# Mutating a minibinder against a YciI family protein

The target is a YciI family protein from Alphaproteobacteria.

Target sequence: MKYMILLYAEPDRNPTPGTPEFDTMMAEFFNLDARMKDRATVIAGEGLLGAETATTVRQRDGHVVTLDGPFAETREHLGGFYLIEAATLEDAQAFAAAVPVARYGAVEVRPVEVFE

Starting binder sequence: MKREELRELAKKYYKKMSKIIVEAELNGELPWNYFFGGFFVFIRMLRLLNPEDPEKANEVYERFSKFSRKTSDIEELLRAFLKLIGELIEFFK

Predicted starting complex, target first:
Amino acid sequence: MKYMILLYAEPDRNPTPGTPEFDTMMAEFFNLDARMKDRATVIAGEGLLGAETATTVRQRDGHVVTLDGPFAETREHLGGFYLIEAATLEDAQAFAAAVPVARYGAVEVRPVEVFE
Amino acid sequence: MKREELRELAKKYYKKMSKIIVEAELNGELPWNYFFGGFFVFIRMLRLLNPEDPEKANEVYERFSKFSRKTSDIEELLRAFLKLIGELIEFFK
Repeated sequence: MKYMILLYAEPDRNPTPGTPEFDTMMAEFFNLDARMKDRATVIAGEGLLGAETATTVRQRDGHVVTLDGPFAETREHLGGFYLIEAATLEDAQAFAAAVPVARYGAVEVRPVEVFE
Repeated sequence: MKREELRELAKKYYKKMSKIIVEAELNGELPWNYFFGGFFVFIRMLRLLNPEDPEKANEVYERFSKFSRKTSDIEELLRAFLKLIGELIEFFK
């Protein structure tokens, strides 16, 4: 089963570089695959640039409308993702809980549709 | 993953990091989201390297970790990412 793991950051809550909390966060990201190898396999993942670099595109009545910024105006911004393979939703949720952003923002787990 | 593929990924990530630094400098401030953008590029490179050369991946991680304890200046941290990725490009030669 594939799951999208969506990382929503709250910028004001992130650990400050040079603190023990920051060191822990770095180690947790660096070691995530190894720590969670019995629960999930990371297929892909990327960090995103800040929400101020986003554009939102719609098409209405044959017209393309492009707006600067993300679709949703929220304090929590999509900052990255993982695509994982996990046997169960519980394993995917365990993976999400192991991502440091779960402490400083939110991590969304979304099952990927399987056709076969 | 072959060393050639890792070298090309390192070049791609070097370009991404360079763009992040330029954009951060143009804004006159280095907001936290630019740092996380750079950090994810750096960690992604190390995660891809780790299965192929765990010793090198850990060495690069530890060098950054040690440097990050000496400064909280986001521009210095971003430039450290750039330097370390650049060294990986040469390492994969």

All structures and outcomes described here are computed predictions, and none is a laboratory measurement.

## Binder helices 1 and 2 and the target's Glu46 region

What happens when the starting binder, which serves as the reference, takes the mutations lysine 16 to arginine and threonine 71 to tryptophan?

Prediction: The mutant is far inferior by the score, and the reference stays. Binder Lys16 originally forms a salt bridge with target Glu46, while Thr71, in a binder loop, grazes target Pro17 and Gly18. The mutant cannot be placed reliably on the target, so there are no new contacts to show which mutation is responsible.

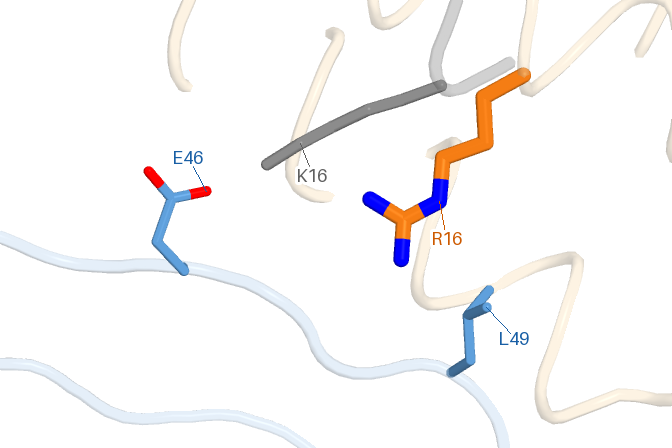
Lysine 16 to arginine, with the old side chain in gray, the new one in orange, and target Glu46 and Leu49 in blue. The close-ups each come from a single predicted structure, whose polar contacts are dashed; the text goes by what most predictions agree on, which may be fewer bonds.

How does helix 2 respond to tryptophan 32 to phenylalanine and arginine 44 to histidine?

Prediction: Predicted binding is essentially unchanged, and neither mutation is kept. The smaller ring at binder position 32 retains target Asn14 and Pro17 but gives up Pro11, Pro15, Thr16 and Phe22. Binder His44 preserves the hydrogen bond to the backbone of target Gly45, without arginine's salt bridge to Glu46. Extra packing by binder Phe35 and Phe39 may offset these losses.

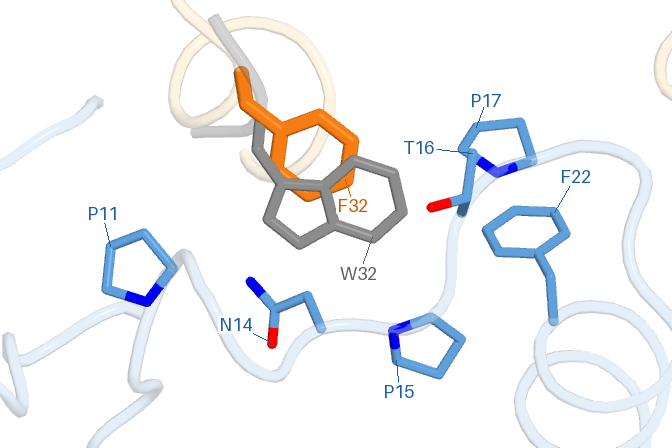
Tryptophan 32 to phenylalanine, beside target Pro11, Asn14, Pro15, Thr16, Pro17 and Phe22.

What about glycine 37 to glutamate with phenylalanine 40 to methionine, also in helix 2?

Prediction: The pair is predicted to stabilize the complex, and this mutant becomes the reference. Binder Gly37 only skims target Leu48, whereas the glutamate rests against target Gly47 and Leu49. Binder Met40 keeps target Phe29 and Gly47 and trades Leu7 for Glu46 and Tyr82. Added bulk at 37 and a flexible chain at 40 may fit this surface more closely, though their effects cannot be separated.

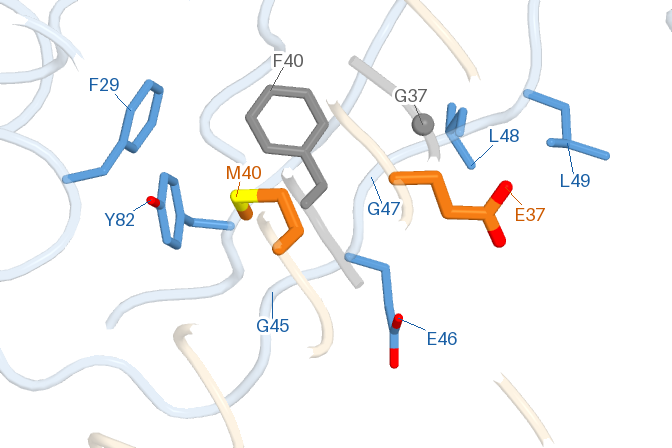
Phenylalanine 40 to methionine and glycine 37 to glutamate, with target Phe29, Gly45 through Leu49, and Tyr82.

What follows from phenylalanine 35 to tryptophan together with phenylalanine 36 to tyrosine?

Prediction: Predicted binding is greatly reduced, and the pair is dropped. In the reference's helix 2, Phe35 lies against target Phe22, and binder Phe36 sits among target Leu7, Phe29, Gly47 and Gly79. No dependable arrangement of the mutant complex emerges. Enlarging neighboring rings together may crowd the interface, but neither mutation can be blamed alone.

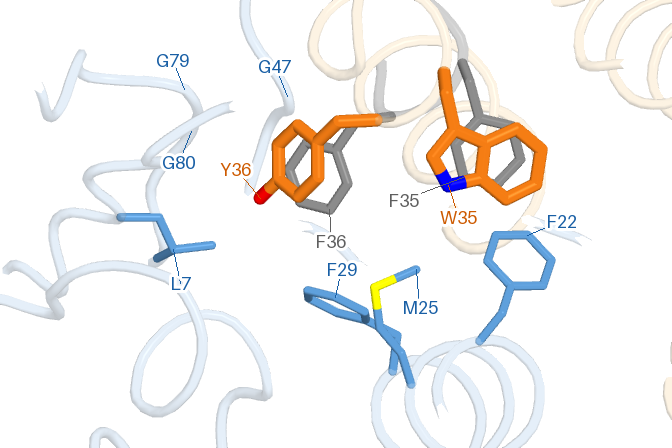
Phenylalanine 36 to tyrosine and phenylalanine 35 to tryptophan, near target Leu7, Phe22, Met25, Phe29 and Gly47.

How does the binder fare with arginine 44 to asparagine in helix 2 and isoleucine 74 to tyrosine in helix 4?

Prediction: It is predicted to bind more tightly, and both mutations are carried forward. Binder position 44 exchanges a salt bridge with target Glu46 for a hydrogen bond to the Gly45 backbone. Binder Tyr74 reaches target Pro17, where isoleucine has no lasting contact, and aromatic rings generally pair well with proline. The binder also shifts, bringing its Lys12 and Tyr13 to target Glu46 and its Ile20 to target Leu49, so the gain may be spread across the interface.

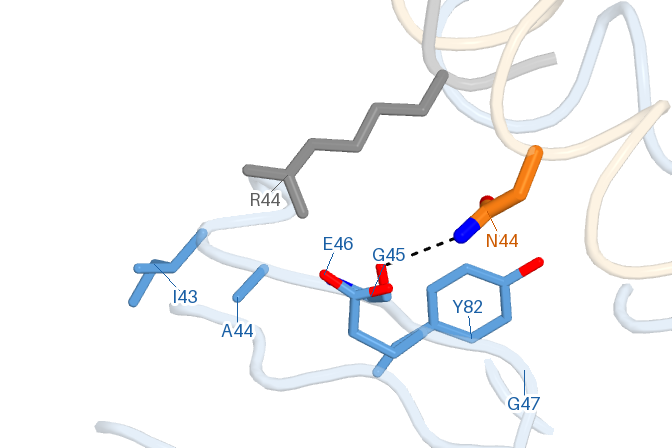
Arginine 44 to asparagine, facing target Gly45, Glu46, Gly47 and Tyr82.

What is the effect of glutamate 37 to leucine in helix 2, with serine 65 to asparagine in helix 3?

Prediction: The mutant is about level by the score and is not adopted. Binder Leu37 lies along target Gly47, Leu48 and Leu49. It removes a negative charge near target Glu52 but also a hydrogen bond to the Gly50 backbone, effects that may cancel as the binder shifts. Binder position 65 only brushes target Asp23 and Met26 with either side chain.

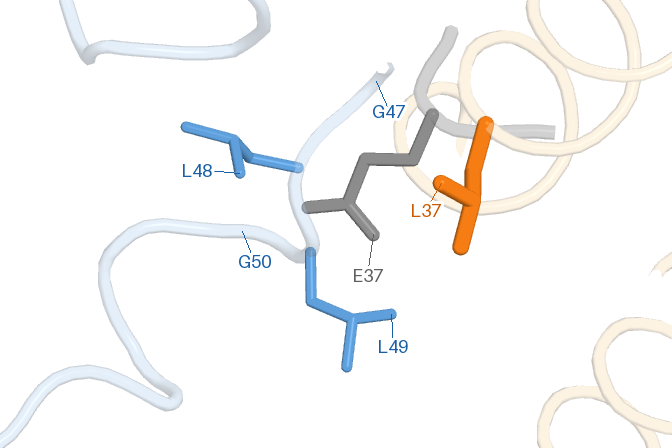
Glutamate 37 to leucine, alongside target Gly47, Leu48, Leu49 and Gly50.

## Target Asp33 and the surrounding interface

What does reversing a charge in helix 2, arginine 47 to glutamate, do?

Prediction: Predicted binding is about unchanged, so the reference stands. Binder Arg47 forms a salt bridge with target Asp33 and leans on Tyr82, while glutamate puts a like charge beside Asp33. The expected penalty does not appear, perhaps because the binder repositions and gains contacts with target Met25, Leu49 and Gly50, although it loses others.

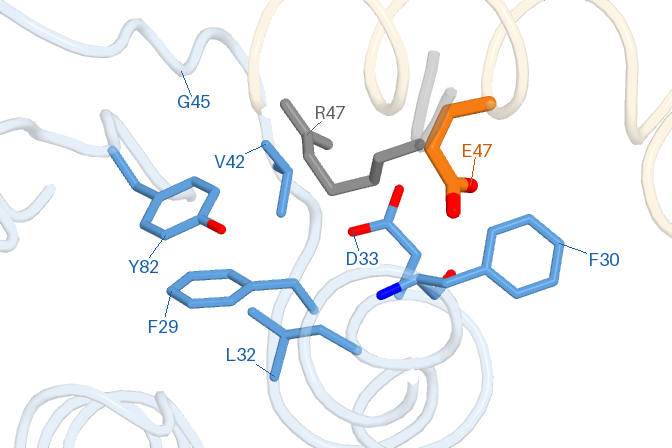
Arginine 47 to glutamate, with target Phe29, Phe30, Asp33, Val42 and Tyr82.

And if the charge is preserved, with arginine 47 to lysine?

Prediction: This mutant roughly ties with the reference by the score, and arginine stays. Binder Lys47 keeps the salt bridge to target Asp33 but loses the contact with Tyr82, and the binder again moves. Together with the glutamate result, this suggests that the salt bridge contributes little overall.

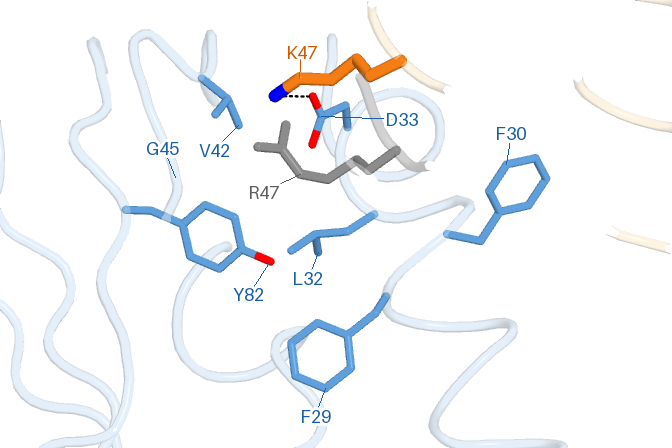
Arginine 47 to lysine, near target Asp33, Val42, Gly45 and Tyr82.

What comes of isoleucine 20 to leucine in helix 1 and leucine 77 to proline in helix 4?

Prediction: The mutant is predicted to bind more weakly and is set aside. Binder position 20 loosens its hold on target Leu49, and position 77 loses target Pro17. As the binder shifts, its Lys12 and Tyr13 also leave target Glu46. Proline lacks the backbone hydrogen bond donor that a helix uses and may distort helix 4, but its effect is not isolated.

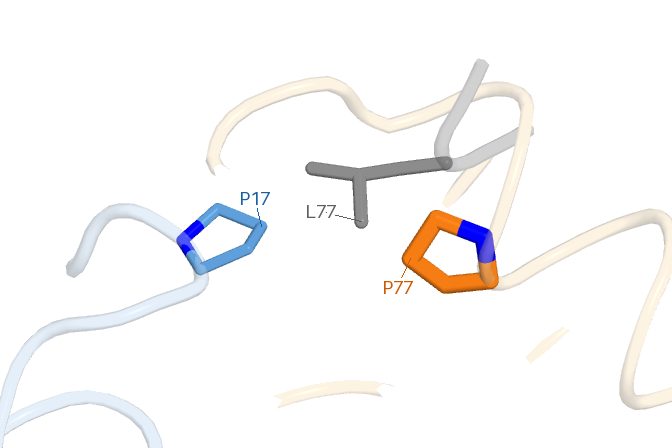
Leucine 77 to proline, opposite target Pro17.

## The target helix from Phe22 to Asp33

Does adding a hydroxyl in helix 2, through phenylalanine 39 to tyrosine, matter?

Prediction: The mutation is predicted to destabilize the complex severely and is rejected. Binder Phe39 nestles among target Phe22, Met25, Met26 and Phe29, whereas tyrosine retains only Met26 and Phe29. Binder contacts with target Glu46 and Pro17 also diminish. This nonpolar patch probably accommodates a hydroxyl poorly, since burying one without a hydrogen bond partner is costly.

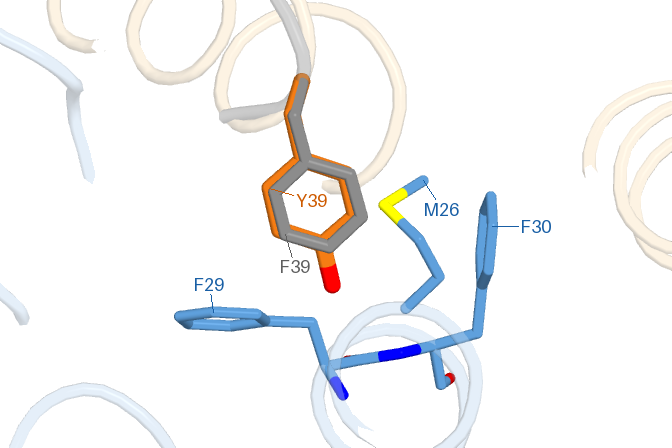
Phenylalanine 39 to tyrosine, with the old binder laid onto the new pose, beside target Met26, Phe29 and Phe30.

How about proline 51 to lysine, farther along helix 2?

Prediction: Predicted binding is improved, making this mutant the reference. Binder Pro51 has no persistent target contact, and lysine only just reaches target Asp33 and Val42. The contacts do not explain the gain. Relieving the helix of a proline, or adding positive charge near an acidic residue, could contribute.

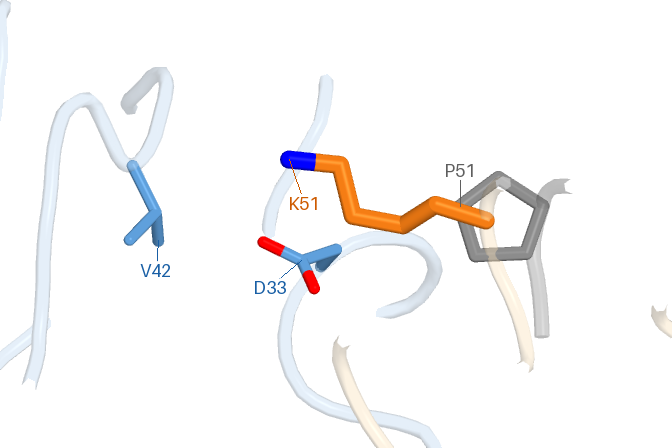
Proline 51 to lysine, with target Asp33 and Val42.

What results from leucine 46 to tryptophan in helix 2 plus asparagine 58 to leucine in helix 3?

Prediction: The mutant is inferior by the score, and the reference holds. Both original binder residues touch target Phe30. The tryptophan still does, but the new leucine does not, and the binder shifts, losing contacts at target Pro11, Pro17 and Phe22 while gaining others. A bulkier ring or the lost contact at position 58 could account for the decline.

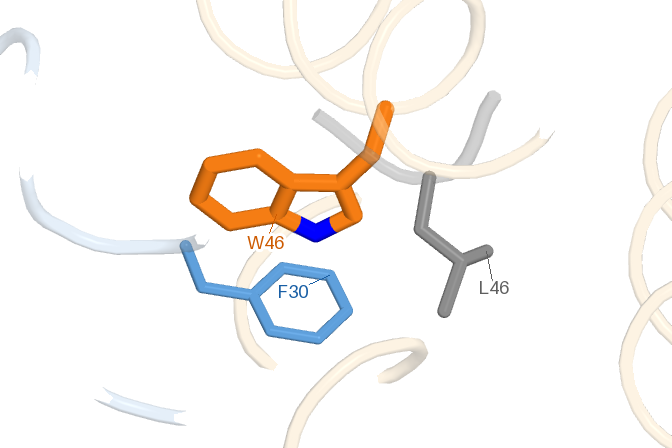
Leucine 46 to tryptophan, next to target Phe30.

What if isoleucine 43 to glycine in helix 2 accompanies serine 68 to glutamine in helix 3?

Prediction: Predicted binding is sharply reduced, and both are discarded. Binder Ile43 fits against target Phe29 and Phe30, contacts that glycine cannot supply. Binder Gln68 goes beyond serine's glancing contacts, meeting target Phe22 and Met26 and hydrogen bonding to Asp23, but the binder shifts and its Phe39 loses target Phe22 and Met25. Lost hydrophobic packing and a more flexible helix are plausible causes, though the glutamine may also play a part.

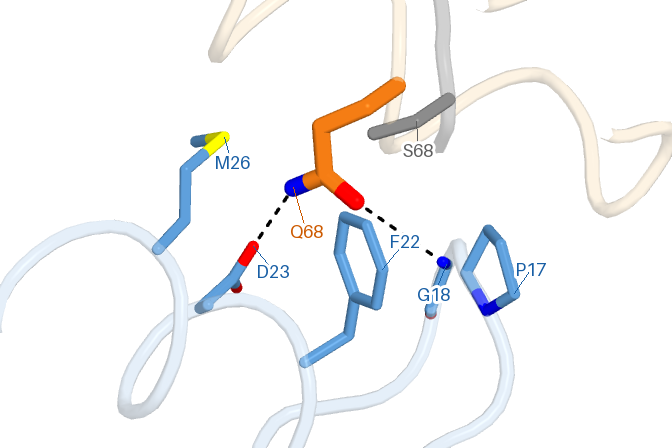
Serine 68 to glutamine, among target Pro17, Gly18, Phe22, Asp23 and Met26.

## The target's proline-rich loop and its neighbors

How do lysine 2 to serine, near the binder's N terminus, and phenylalanine 36 to tyrosine work together?

Prediction: This mutant is superior by the score and takes over as the reference. Binder position 2 makes no lasting target contact in either form. Binder Tyr36 keeps the contact with target Asn14 and adds packing and a backbone hydrogen bond at Pro15. Binder Asn50 also gains a hydrogen bond to the backbone of target Phe30.

A satisfied hydroxyl is a plausible explanation, although the mutations are not separated. The same tyrosine appears in the earlier, much inferior mutant with Trp35, where binder position 36 starts out facing target Leu7 and Phe29, so its surroundings probably matter.

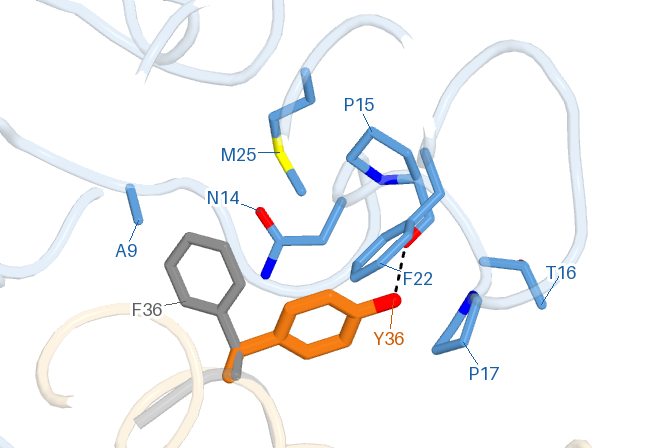
Phenylalanine 36 to tyrosine, beside target Ala9, Asn14, Pro15, Thr16 and Pro17.

Where does phenylalanine 39 to methionine, paired with alanine 57 to valine in helix 3, leave the binder?

Prediction: It is predicted to bind far more weakly, so the reference is retained. Binder Met39 holds target Met25, Met26 and Phe29 but loses Phe22, while binder position 57 touches target Phe30 before and after. Tyrosine at 39 also loses target Phe22, which suggests that phenylalanine suits this patch particularly well. A cost from the valine cannot be excluded.

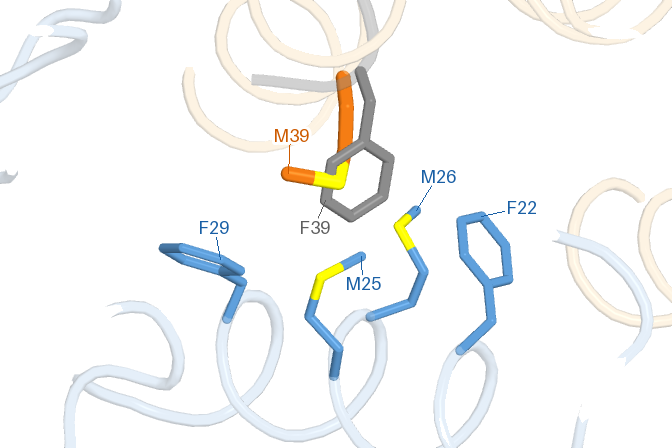
Phenylalanine 39 to methionine, amid target Phe22, Met25, Met26 and Phe29.

What do leucine 48 to lysine in helix 2 and serine 68 to threonine bring?

Prediction: They leave predicted binding roughly unchanged and are not carried forward. Unlike leucine, binder Lys48 engages the target, with a salt bridge to Glu46 and a hydrogen bond to the Gly45 backbone. Binder Thr68 firms up a faint contact with target Pro17. However, salt bridges from binder Lys12 to target Glu46 and from binder Arg69 to target Asp23 disappear, so gains and losses may balance.

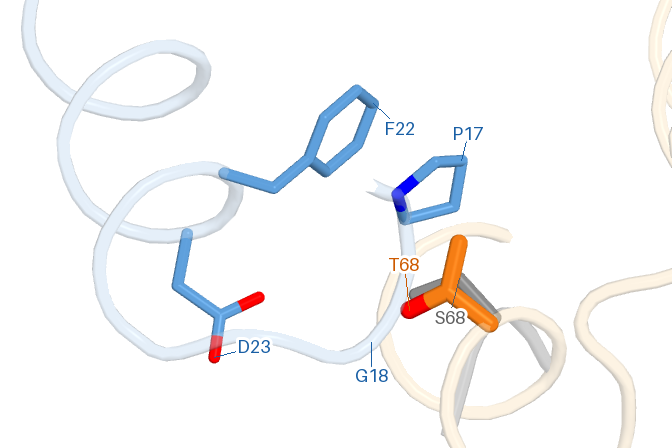
Serine 68 to threonine, near target Pro17, Gly18, Phe22 and Asp23.

## Around target Phe30 and the interface rim

What is the outcome of asparagine 44 to leucine with tyrosine 61 to phenylalanine?

Prediction: The pair is predicted to destabilize the complex greatly and is dropped. Binder Leu44 cannot reproduce asparagine's hydrogen bond to the backbone of target Gly45. In helix 3, binder Phe61 still covers target Met26, Ala27 and Phe30 but lacks the hydroxyl that bonds to the Ala27 backbone. Binder Asn50 also loses its bond to target Phe30. These backbone bonds may matter collectively, though their individual shares are unknown.

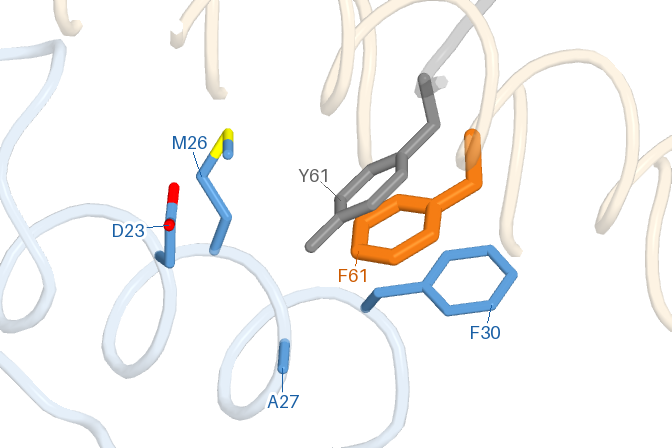
Tyrosine 61 to phenylalanine, with target Asp23, Met26, Ala27 and Phe30.

How does asparagine 50 to leucine in helix 2, with lysine 93 to glycine at the C terminus, compare?

Prediction: The mutant is on a par with the reference by the score and does not replace it. Binder Leu50 stays against target Phe30 without asparagine's backbone hydrogen bond, and binder position 93 has no stable target contact either way. This particular hydrogen bond therefore seems dispensable.

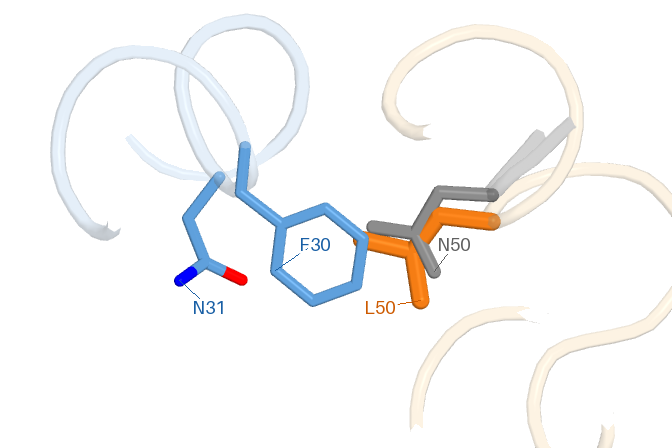
Asparagine 50 to leucine, beside target Phe30 and Asn31.

What happens with lysine 19 to phenylalanine in helix 1, combined with serine 68 to threonine?

Prediction: Predicted binding is more or less unchanged, and the reference remains. Binder Phe19 adds packing on target Leu49 and Thr53, which lysine does not provide, while binder Thr68, like serine, only skims the target. Binder Ile43 loses its contact with target Phe30, possibly offsetting the added surface.

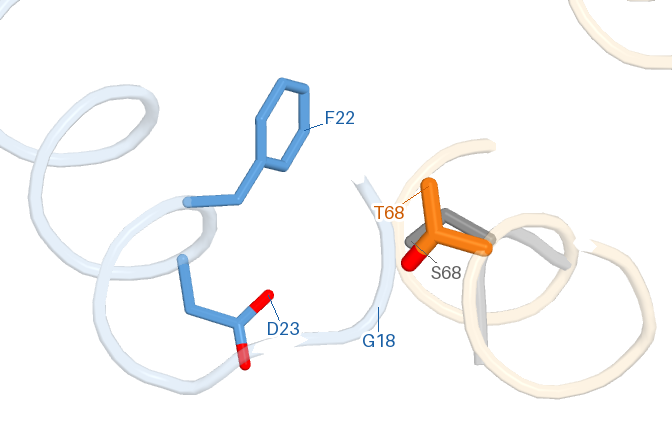
Serine 68 to threonine, facing target Gly18, Phe22 and Asp23.

## The interface as a whole

The best design overall is the current reference, which is far superior to the starting binder by the score and has a confidently predicted interface. It carries lysine 2 to serine, phenylalanine 36 to tyrosine, glycine 37 to glutamate, phenylalanine 40 to methionine, arginine 44 to asparagine, proline 51 to lysine and isoleucine 74 to tyrosine.

Final binder sequence: MSREELRELAKKYYKKMSKIIVEAELNGELPWNYFYEGFMVFINMLRLLNKEDPEKANEVYERFSKFSRKTSDYEELLRAFLKLIGELIEFFK

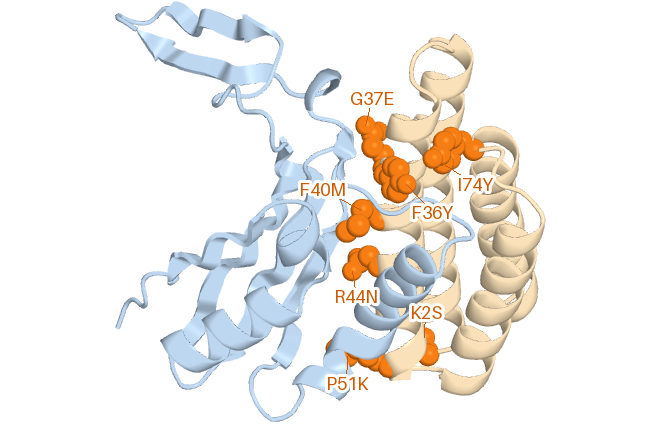
The whole final complex, with the target in pale blue, the binder in pale orange, and side chains that differ from the start as orange spheres.

The predictions favor a binder that covers the nonpolar face formed by target Phe22, Met25, Met26, Phe29 and Phe30. Phenylalanine at binder position 39 has the most direct support. Around it, the best design places hydrophobic side chains at Phe35, Met40, Ile43, Leu46 and Phe64, while its Tyr74 and Leu77 meet target Pro17.

They also favor polar groups that reach the target's backbone: binder Tyr36 to target Pro15, binder Glu37 to target Gly50, binder Asn44 to target Gly45, and binder Tyr61 to target Ala27. This evidence comes from paired mutations, and the bond at 37 appears replaceable by packing. Positive binder residues face target Asp23, Asp33 and Glu46, but position 47 tolerates either charge, and added contacts at binder positions 19 and 48 bring no net gain in the pairs tried.

The predictions argue against a hydroxyl on the ring at binder position 39. With less certainty about the individual mutations, they also disfavor methionine there, tryptophan at 35, 46 or 71, helix-weakening glycine at 43 or proline at 77, and removing the hydrogen bonding groups at 44 and 61 together.